Designing a minibinder against a Solirubrobacter diguanylate cyclase

The target was a GGDEF-domain diguanylate cyclase from Solirubrobacter, possibly just one domain of the full protein. Its binding site was a largely hydrophobic patch of helices and loops with charged residues along the edges.

Target sequence: MNRRFVLPGPDVGRLLLDRLIAEGVRYGRDFALVRISVPLGTADAIAPLLSACLRDADVIVRWEADELLALLPATDRPGAERAAERLRECVDVKIAVGAAHWVGDTAYDLLARAEPKH

Starting binder, 72 residues: DELGELVYGLARSAVKIGSKEAMKAVLEVVGTVILAKNGVKKYKELKKLAKKSKKNKKGRDELLKFIKEAVQ

All structures and outcomes here were computed rather than measured, so every binding effect is a prediction.

The binder's first helix initially laid Leu6, Leu10, Ser13 and Ile17 along a target surface that included Ile46, Leu49 and Val93, while its Arg12 and Lys16 paired with target Asp92. From the second helix, Ala22 and Val26 also met target Leu49. Every mutation was made in the binder, and each variant was built on and compared with the running best.

The first variant combined leucine 6 to histidine with leucine 10 to glutamate, a change predicted to reduce affinity greatly. Leu6 had rested against target Pro39, Thr42 and Val93, and Leu10 against Ile46 and Val93. No reliable binding arrangement remained. Burying polar groups on this greasy surface was probably costly, though the blame could not be divided between them.

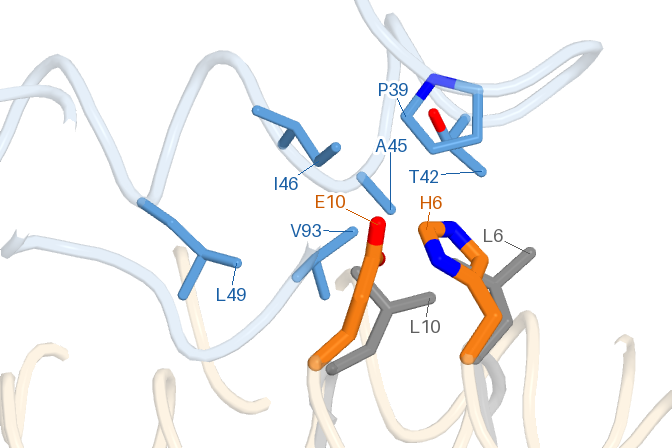
Leucine 6 to histidine and leucine 10 to glutamate, overlaid on the earlier pose near Pro39, Thr42, Ile46 and Val93, with old side chains gray, new ones orange and target residues blue. Each close-up shows one of several predicted models, with close polar atoms joined by dashes; the text follows the consensus of the predictions, so the two can differ.

Grafting glutamate 45 to lysine onto the running best left its predicted grip about the same. Neither side chain at this third-helix position kept a steady contact with the target, which probably explained why reversing the charge mattered so little. The mutation was not kept.

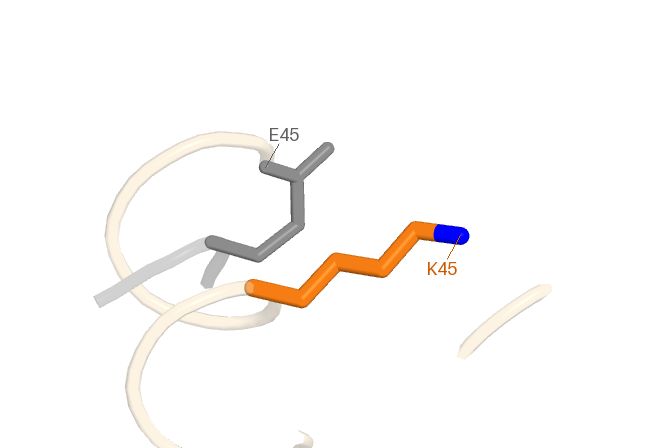
Glutamate 45 to lysine, with no target residue close enough to draw.

Valine 26 to leucine together with glycine 31 to lysine strongly destabilized the modelled complex. Val26 had leaned on target Leu49, whereas Gly31 had no lasting contact, and the variant could not be placed with confidence. Leucine may have crowded the interface, or lysine may have disturbed the binder's second helix.

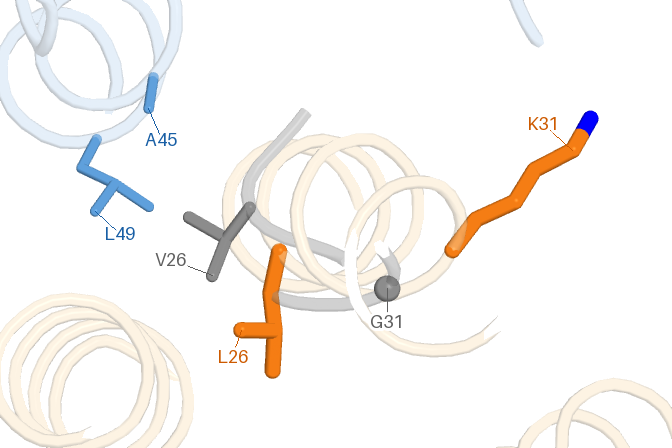
Valine 26 to leucine and glycine 31 to lysine, with target Ala45 and Leu49.

Per the model, arginine 12 to lysine with valine 26 to leucine probably impaired recognition severely. Arg12 had lain against target Asp92 and formed a salt bridge with it, but now no dependable pose emerged. Lysine keeps the charge while lacking arginine's broad hydrogen-bonding group. Leu26, shared with the previous variant, was also a suspect, although neither variant isolated it.

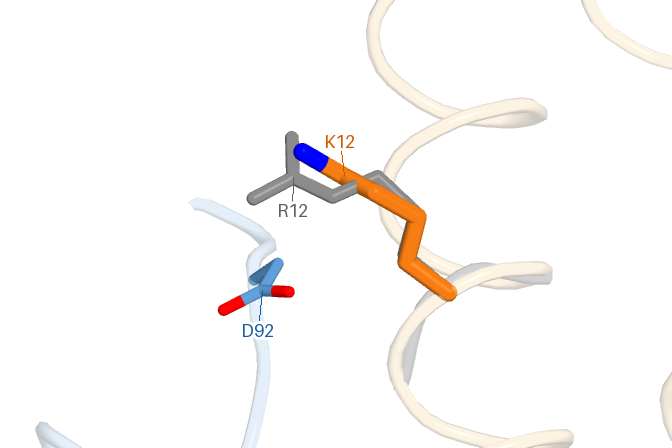
Arginine 12 to lysine, overlaid on the earlier pose beside target Asp92.

Introducing isoleucine 17 to valine greatly increased predicted affinity, and this variant became the running best. Both side chains, on the first helix, packed against target Leu49, and binder Lys16 actually lost its hydrogen bond to the backbone of target Cys90. The contacts therefore did not explain the gain. Valine, one carbon smaller, may have fitted a tight space more comfortably.

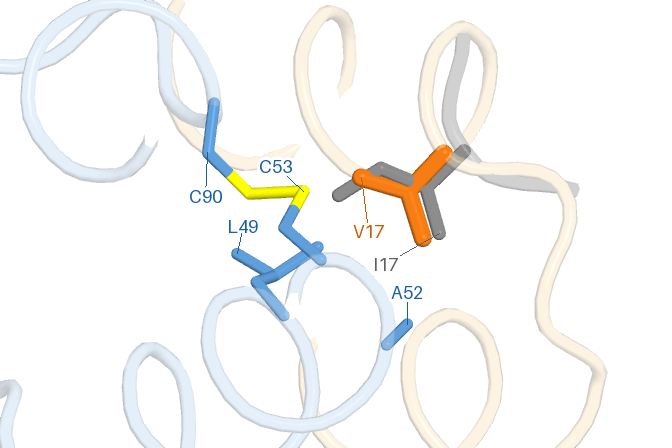
Isoleucine 17 to valine, with target Leu49, Ala52, Cys53 and Cys90.

Carrying lysine 24 to isoleucine, the binder formed a stronger predicted interaction than the running best, and the mutation was kept alongside Val17. From the second helix, Lys24 had grazed target Arg3 and Arg4, while isoleucine brushed only Arg3. Such light contact explained little, but removing a positive charge near these arginines may have eased repulsion.

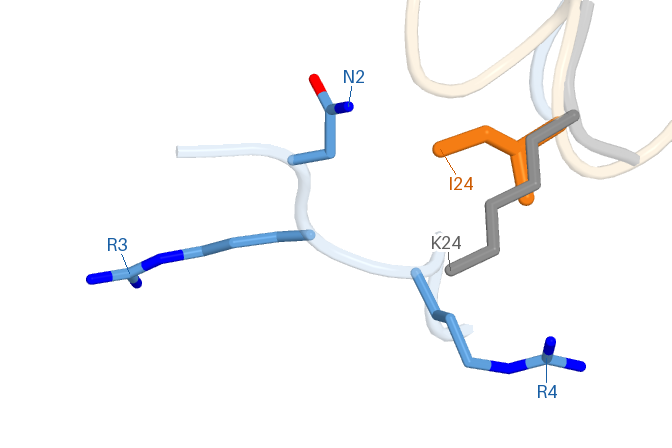
Lysine 24 to isoleucine, with target Asn2, Arg3 and Arg4.

Leucine 10 to phenylalanine plus arginine 12 to tyrosine was, in the modelled complex, a strongly affinity-reducing change. Leu10 had by now nestled against target Ala45 as well as Ile46 and Val93, and Arg12 had paired with Asp92. The variant found no convincing pose. A rigid ring might not have fitted the leucine's space, and tyrosine could not supply the salt bridge, so either could have been responsible.

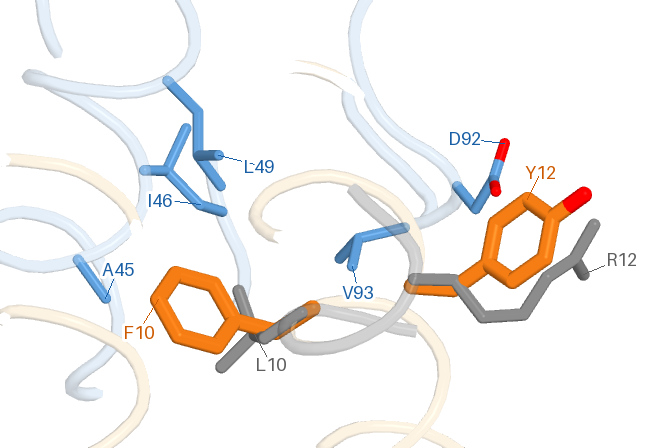
Leucine 10 to phenylalanine and arginine 12 to tyrosine, overlaid on the earlier pose near target Ala45, Ile46, Asp92 and Val93.

Grafting valine 17 to methionine onto the running best greatly loosened its predicted grip. Val17 had sat against target Leu49 and Ala52, and with methionine the binder's placement became uncertain. Valine, isoleucine and methionine are all hydrophobic, so their order of preference suggested limited room, best filled by a short, branched side chain.

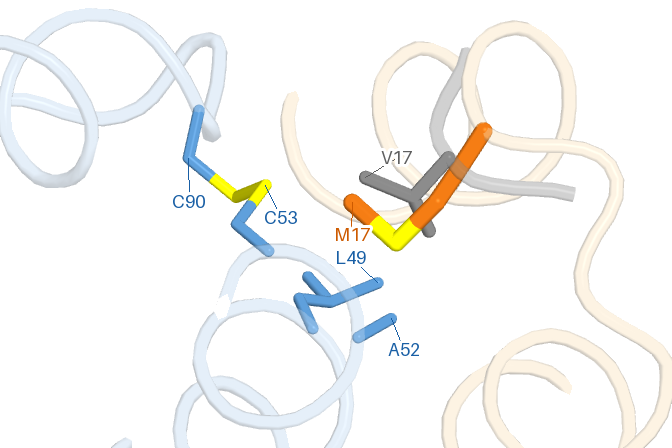
Valine 17 to methionine, with target Leu49, Ala52, Cys53 and Cys90.

Glutamate 21 to arginine left the stability of the modelled complex essentially unchanged and was not adopted. On the second helix, Glu21 had only skimmed target Arg3, Phe5 and Pro48, and arginine similarly skimmed Arg3, Arg4 and Pro48. Charge seemed to count for little here, perhaps because neither side chain engaged closely.

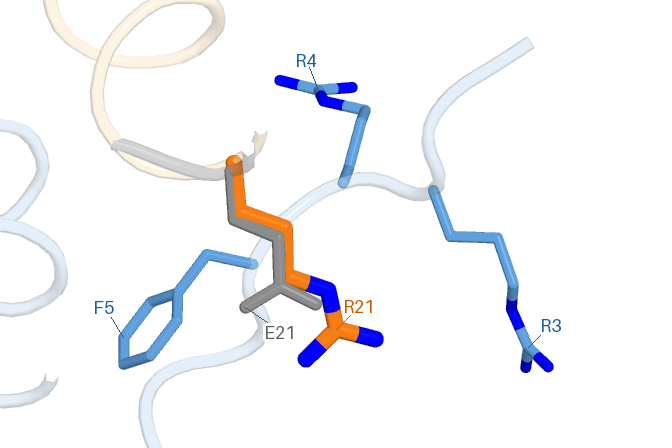
Glutamate 21 to arginine, with target Arg3, Arg4 and Phe5.

According to the model, valine 17 to methionine combined with glutamate 28 to methionine probably did severe harm to recognition. In the running best, Val17 had touched target Leu49 and Ala52, and second-helix Glu28 had formed a salt bridge with target Arg4. No trustworthy pose survived. Since Met17 alone had been so damaging, this said little about position 28.

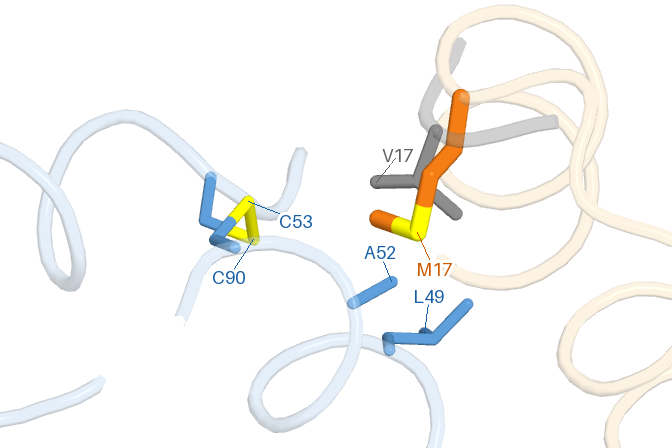
Valine 17 to methionine, with target Leu49, Ala52, Cys53 and Cys90.

Introducing leucine 6 to glutamine and lysine 16 to tyrosine sharply decreased predicted affinity, leaving the binding arrangement unresolved. Leu6 had covered target Pro39, Thr42 and Val93. Lys16 had bridged to target Asp92 and hydrogen bonded to the backbone of Glu89 and, once again, Cys90. The variant gave up both a hydrophobic contact and a charge, and their costs could not be separated.

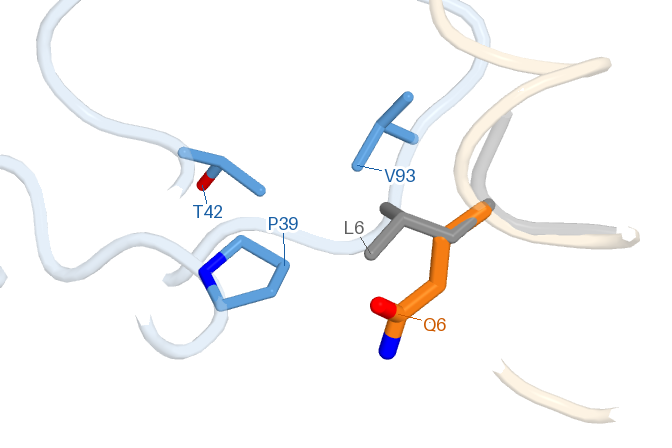
Leucine 6 to glutamine, overlaid on the earlier pose near target Pro39, Thr42 and Val93.

With leucine 10 to valine, the predicted interaction was far weaker than that of the running best. Leucine had spanned target Ala45, Ile46 and Val93, whereas valine yielded no credible pose. The shorter side chain probably left a gap. Along with the earlier paired mutations to glutamate and phenylalanine, this suggested a need for leucine's particular reach and shape.

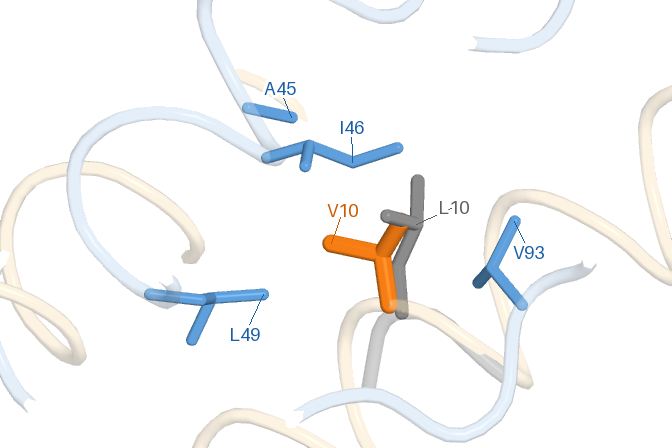
Leucine 10 to valine, with target Ala45, Ile46, Leu49 and Val93.

Lysine 16 to isoleucine was computed to be a strongly affinity-reducing mutation. Lysine had reached target Asp92 and the backbone of Glu89 and Cys90, while isoleucine held no persistent contact. A long side chain ending in a positive amine can serve both a carboxylate and backbone carbonyls, which probably explained why a short hydrocarbon was a poor substitute.

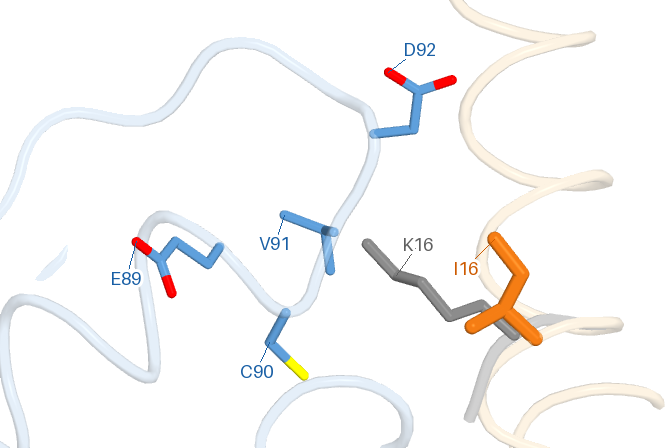
Lysine 16 to isoleucine, with target Glu89, Cys90, Val91 and Asp92.

Adding glutamate 21 to leucine and tyrosine 43 to histidine tightened the predicted grip, and both mutations joined the running best. Where Glu21 had made only glancing contacts, leucine packed against target Arg3 and Arg4, plausibly using the nonpolar parts of those residues. Position 43, on the third helix, had no steady target contact before or after. Leu21 thus offered the more visible explanation, but neither mutation was tested alone.

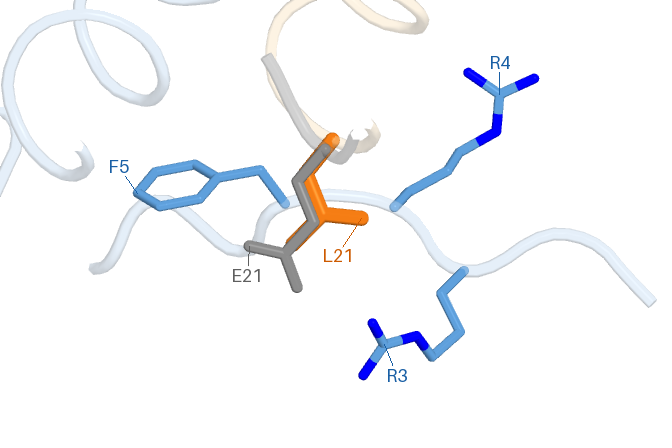
Glutamate 21 to leucine, with target Arg3, Arg4 and Phe5.

Glycine 9 to tyrosine destabilized the modelled complex. From the first helix, glycine had scarcely reached target Asp92 and Val93. Tyrosine packed against both, and binder Lys16 recovered its bond to the target Cys90 backbone, which the running best had lost. The added contacts did not account for the decline, though the ring may have been too bulky to sit without strain.

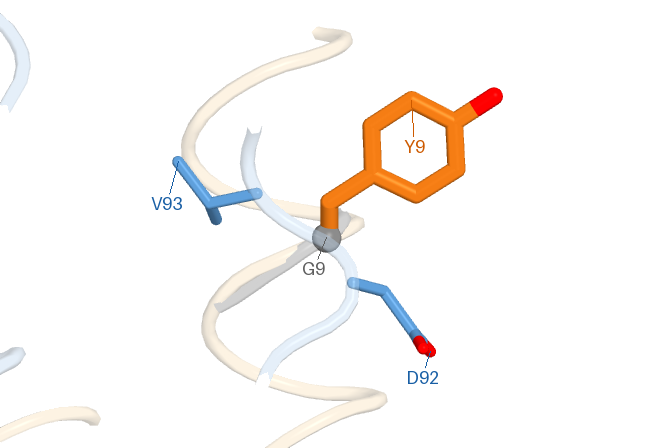
Glycine 9 to tyrosine, with target Asp92 and Val93.

In the model, glutamate 28 to lysine probably impaired recognition severely. Glu28 had formed a salt bridge with target Arg4, and the lysine variant had no well-defined pose. Attraction had presumably become repulsion. Unlike the charge reversals at positions 21 and 45, this one struck a residue with an established partner.

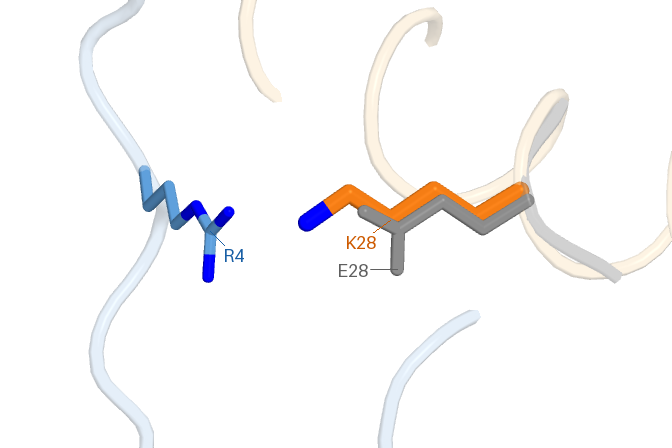
Glutamate 28 to lysine, with target Arg4.

Introducing arginine 12 to tyrosine with serine 13 to alanine greatly decreased predicted affinity, and the binder could not be positioned reliably. Arg12 had paired with target Asp92, while Ser13 had fitted against Leu49 and Val91 and hydrogen bonded to the Asp92 backbone. Alanine lacks the hydroxyl, so the variant removed both ways these positions had held Asp92, without revealing their separate worth.

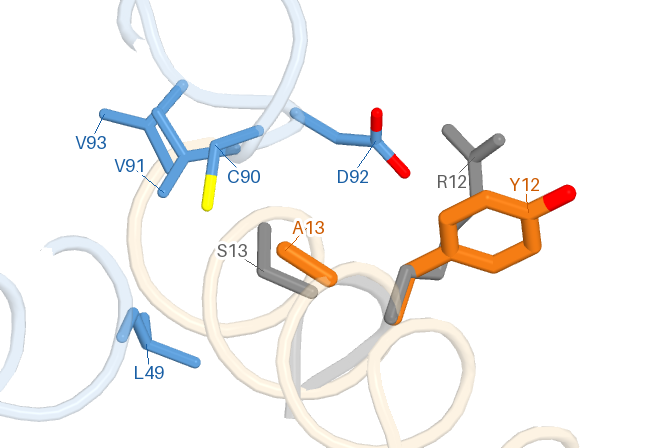
Serine 13 to alanine and arginine 12 to tyrosine, overlaid on the earlier pose near target Leu49, Val91 and Asp92.

Carrying arginine 12 to tyrosine alone, the binder formed a far weaker predicted interaction than the running best. Arginine's packing and salt bridge with target Asp92 gave way to an uncertain pose, probably because neutral tyrosine could not complement the carboxylate. This mutation was enough to account for both earlier variants containing it, leaving the effects of Phe10 and Ala13 unknown.

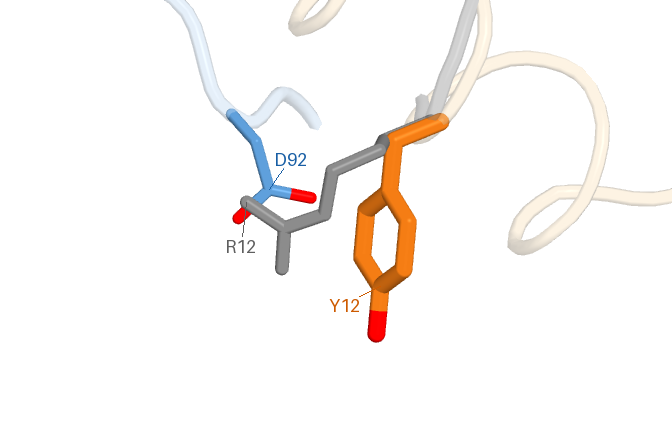
Arginine 12 to tyrosine, with target Asp92.

The best design overall carried isoleucine 17 to valine, glutamate 21 to leucine, lysine 24 to isoleucine and tyrosine 43 to histidine. It had a confidently modelled interface and was predicted to bind far better than the start.

Final sequence: DELGELVYGLARSAVKVGSKLAMIAVLEVVGTVILAKNGVKKHKELKKLAKKSKKNKKGRDELLKFIKEAVQ

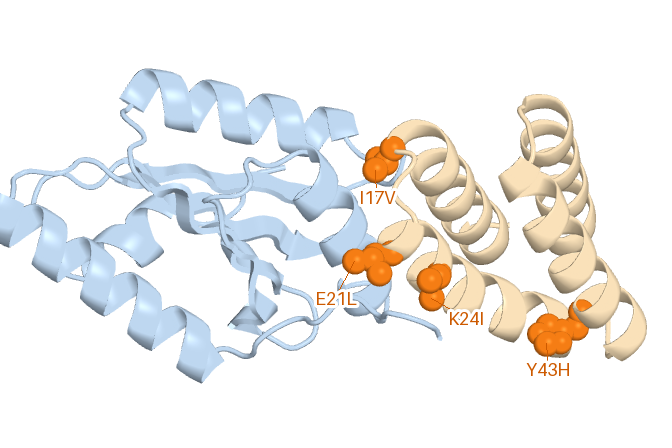
The whole final complex, with the target pale blue, the binder pale orange and the side chains that differ from the start as orange spheres.

The predictions favored closely fitted hydrophobic side chains on the target's central patch: leucine at binder position 10 against Ala45, Ile46 and Val93, and compact valine at 17 against Leu49. Binder Leu6, Ser13, Ala22 and Val26 completed this surface, though none was mutated alone. At the edges, they favored arginine at 12 and lysine at 16 for target Asp92, and glutamate at 28 for target Arg4. Near target Arg3 and Arg4, they favored isoleucine at 24 and, less certainly, leucine at 21.

The changes they disfavored were shortening binder position 10, lengthening 17, placing a bulky ring at 9, removing the positive charge at 12 or 16, and reversing the charge at 28. Across these models, matching size and charge to the target mattered more than adding contacts.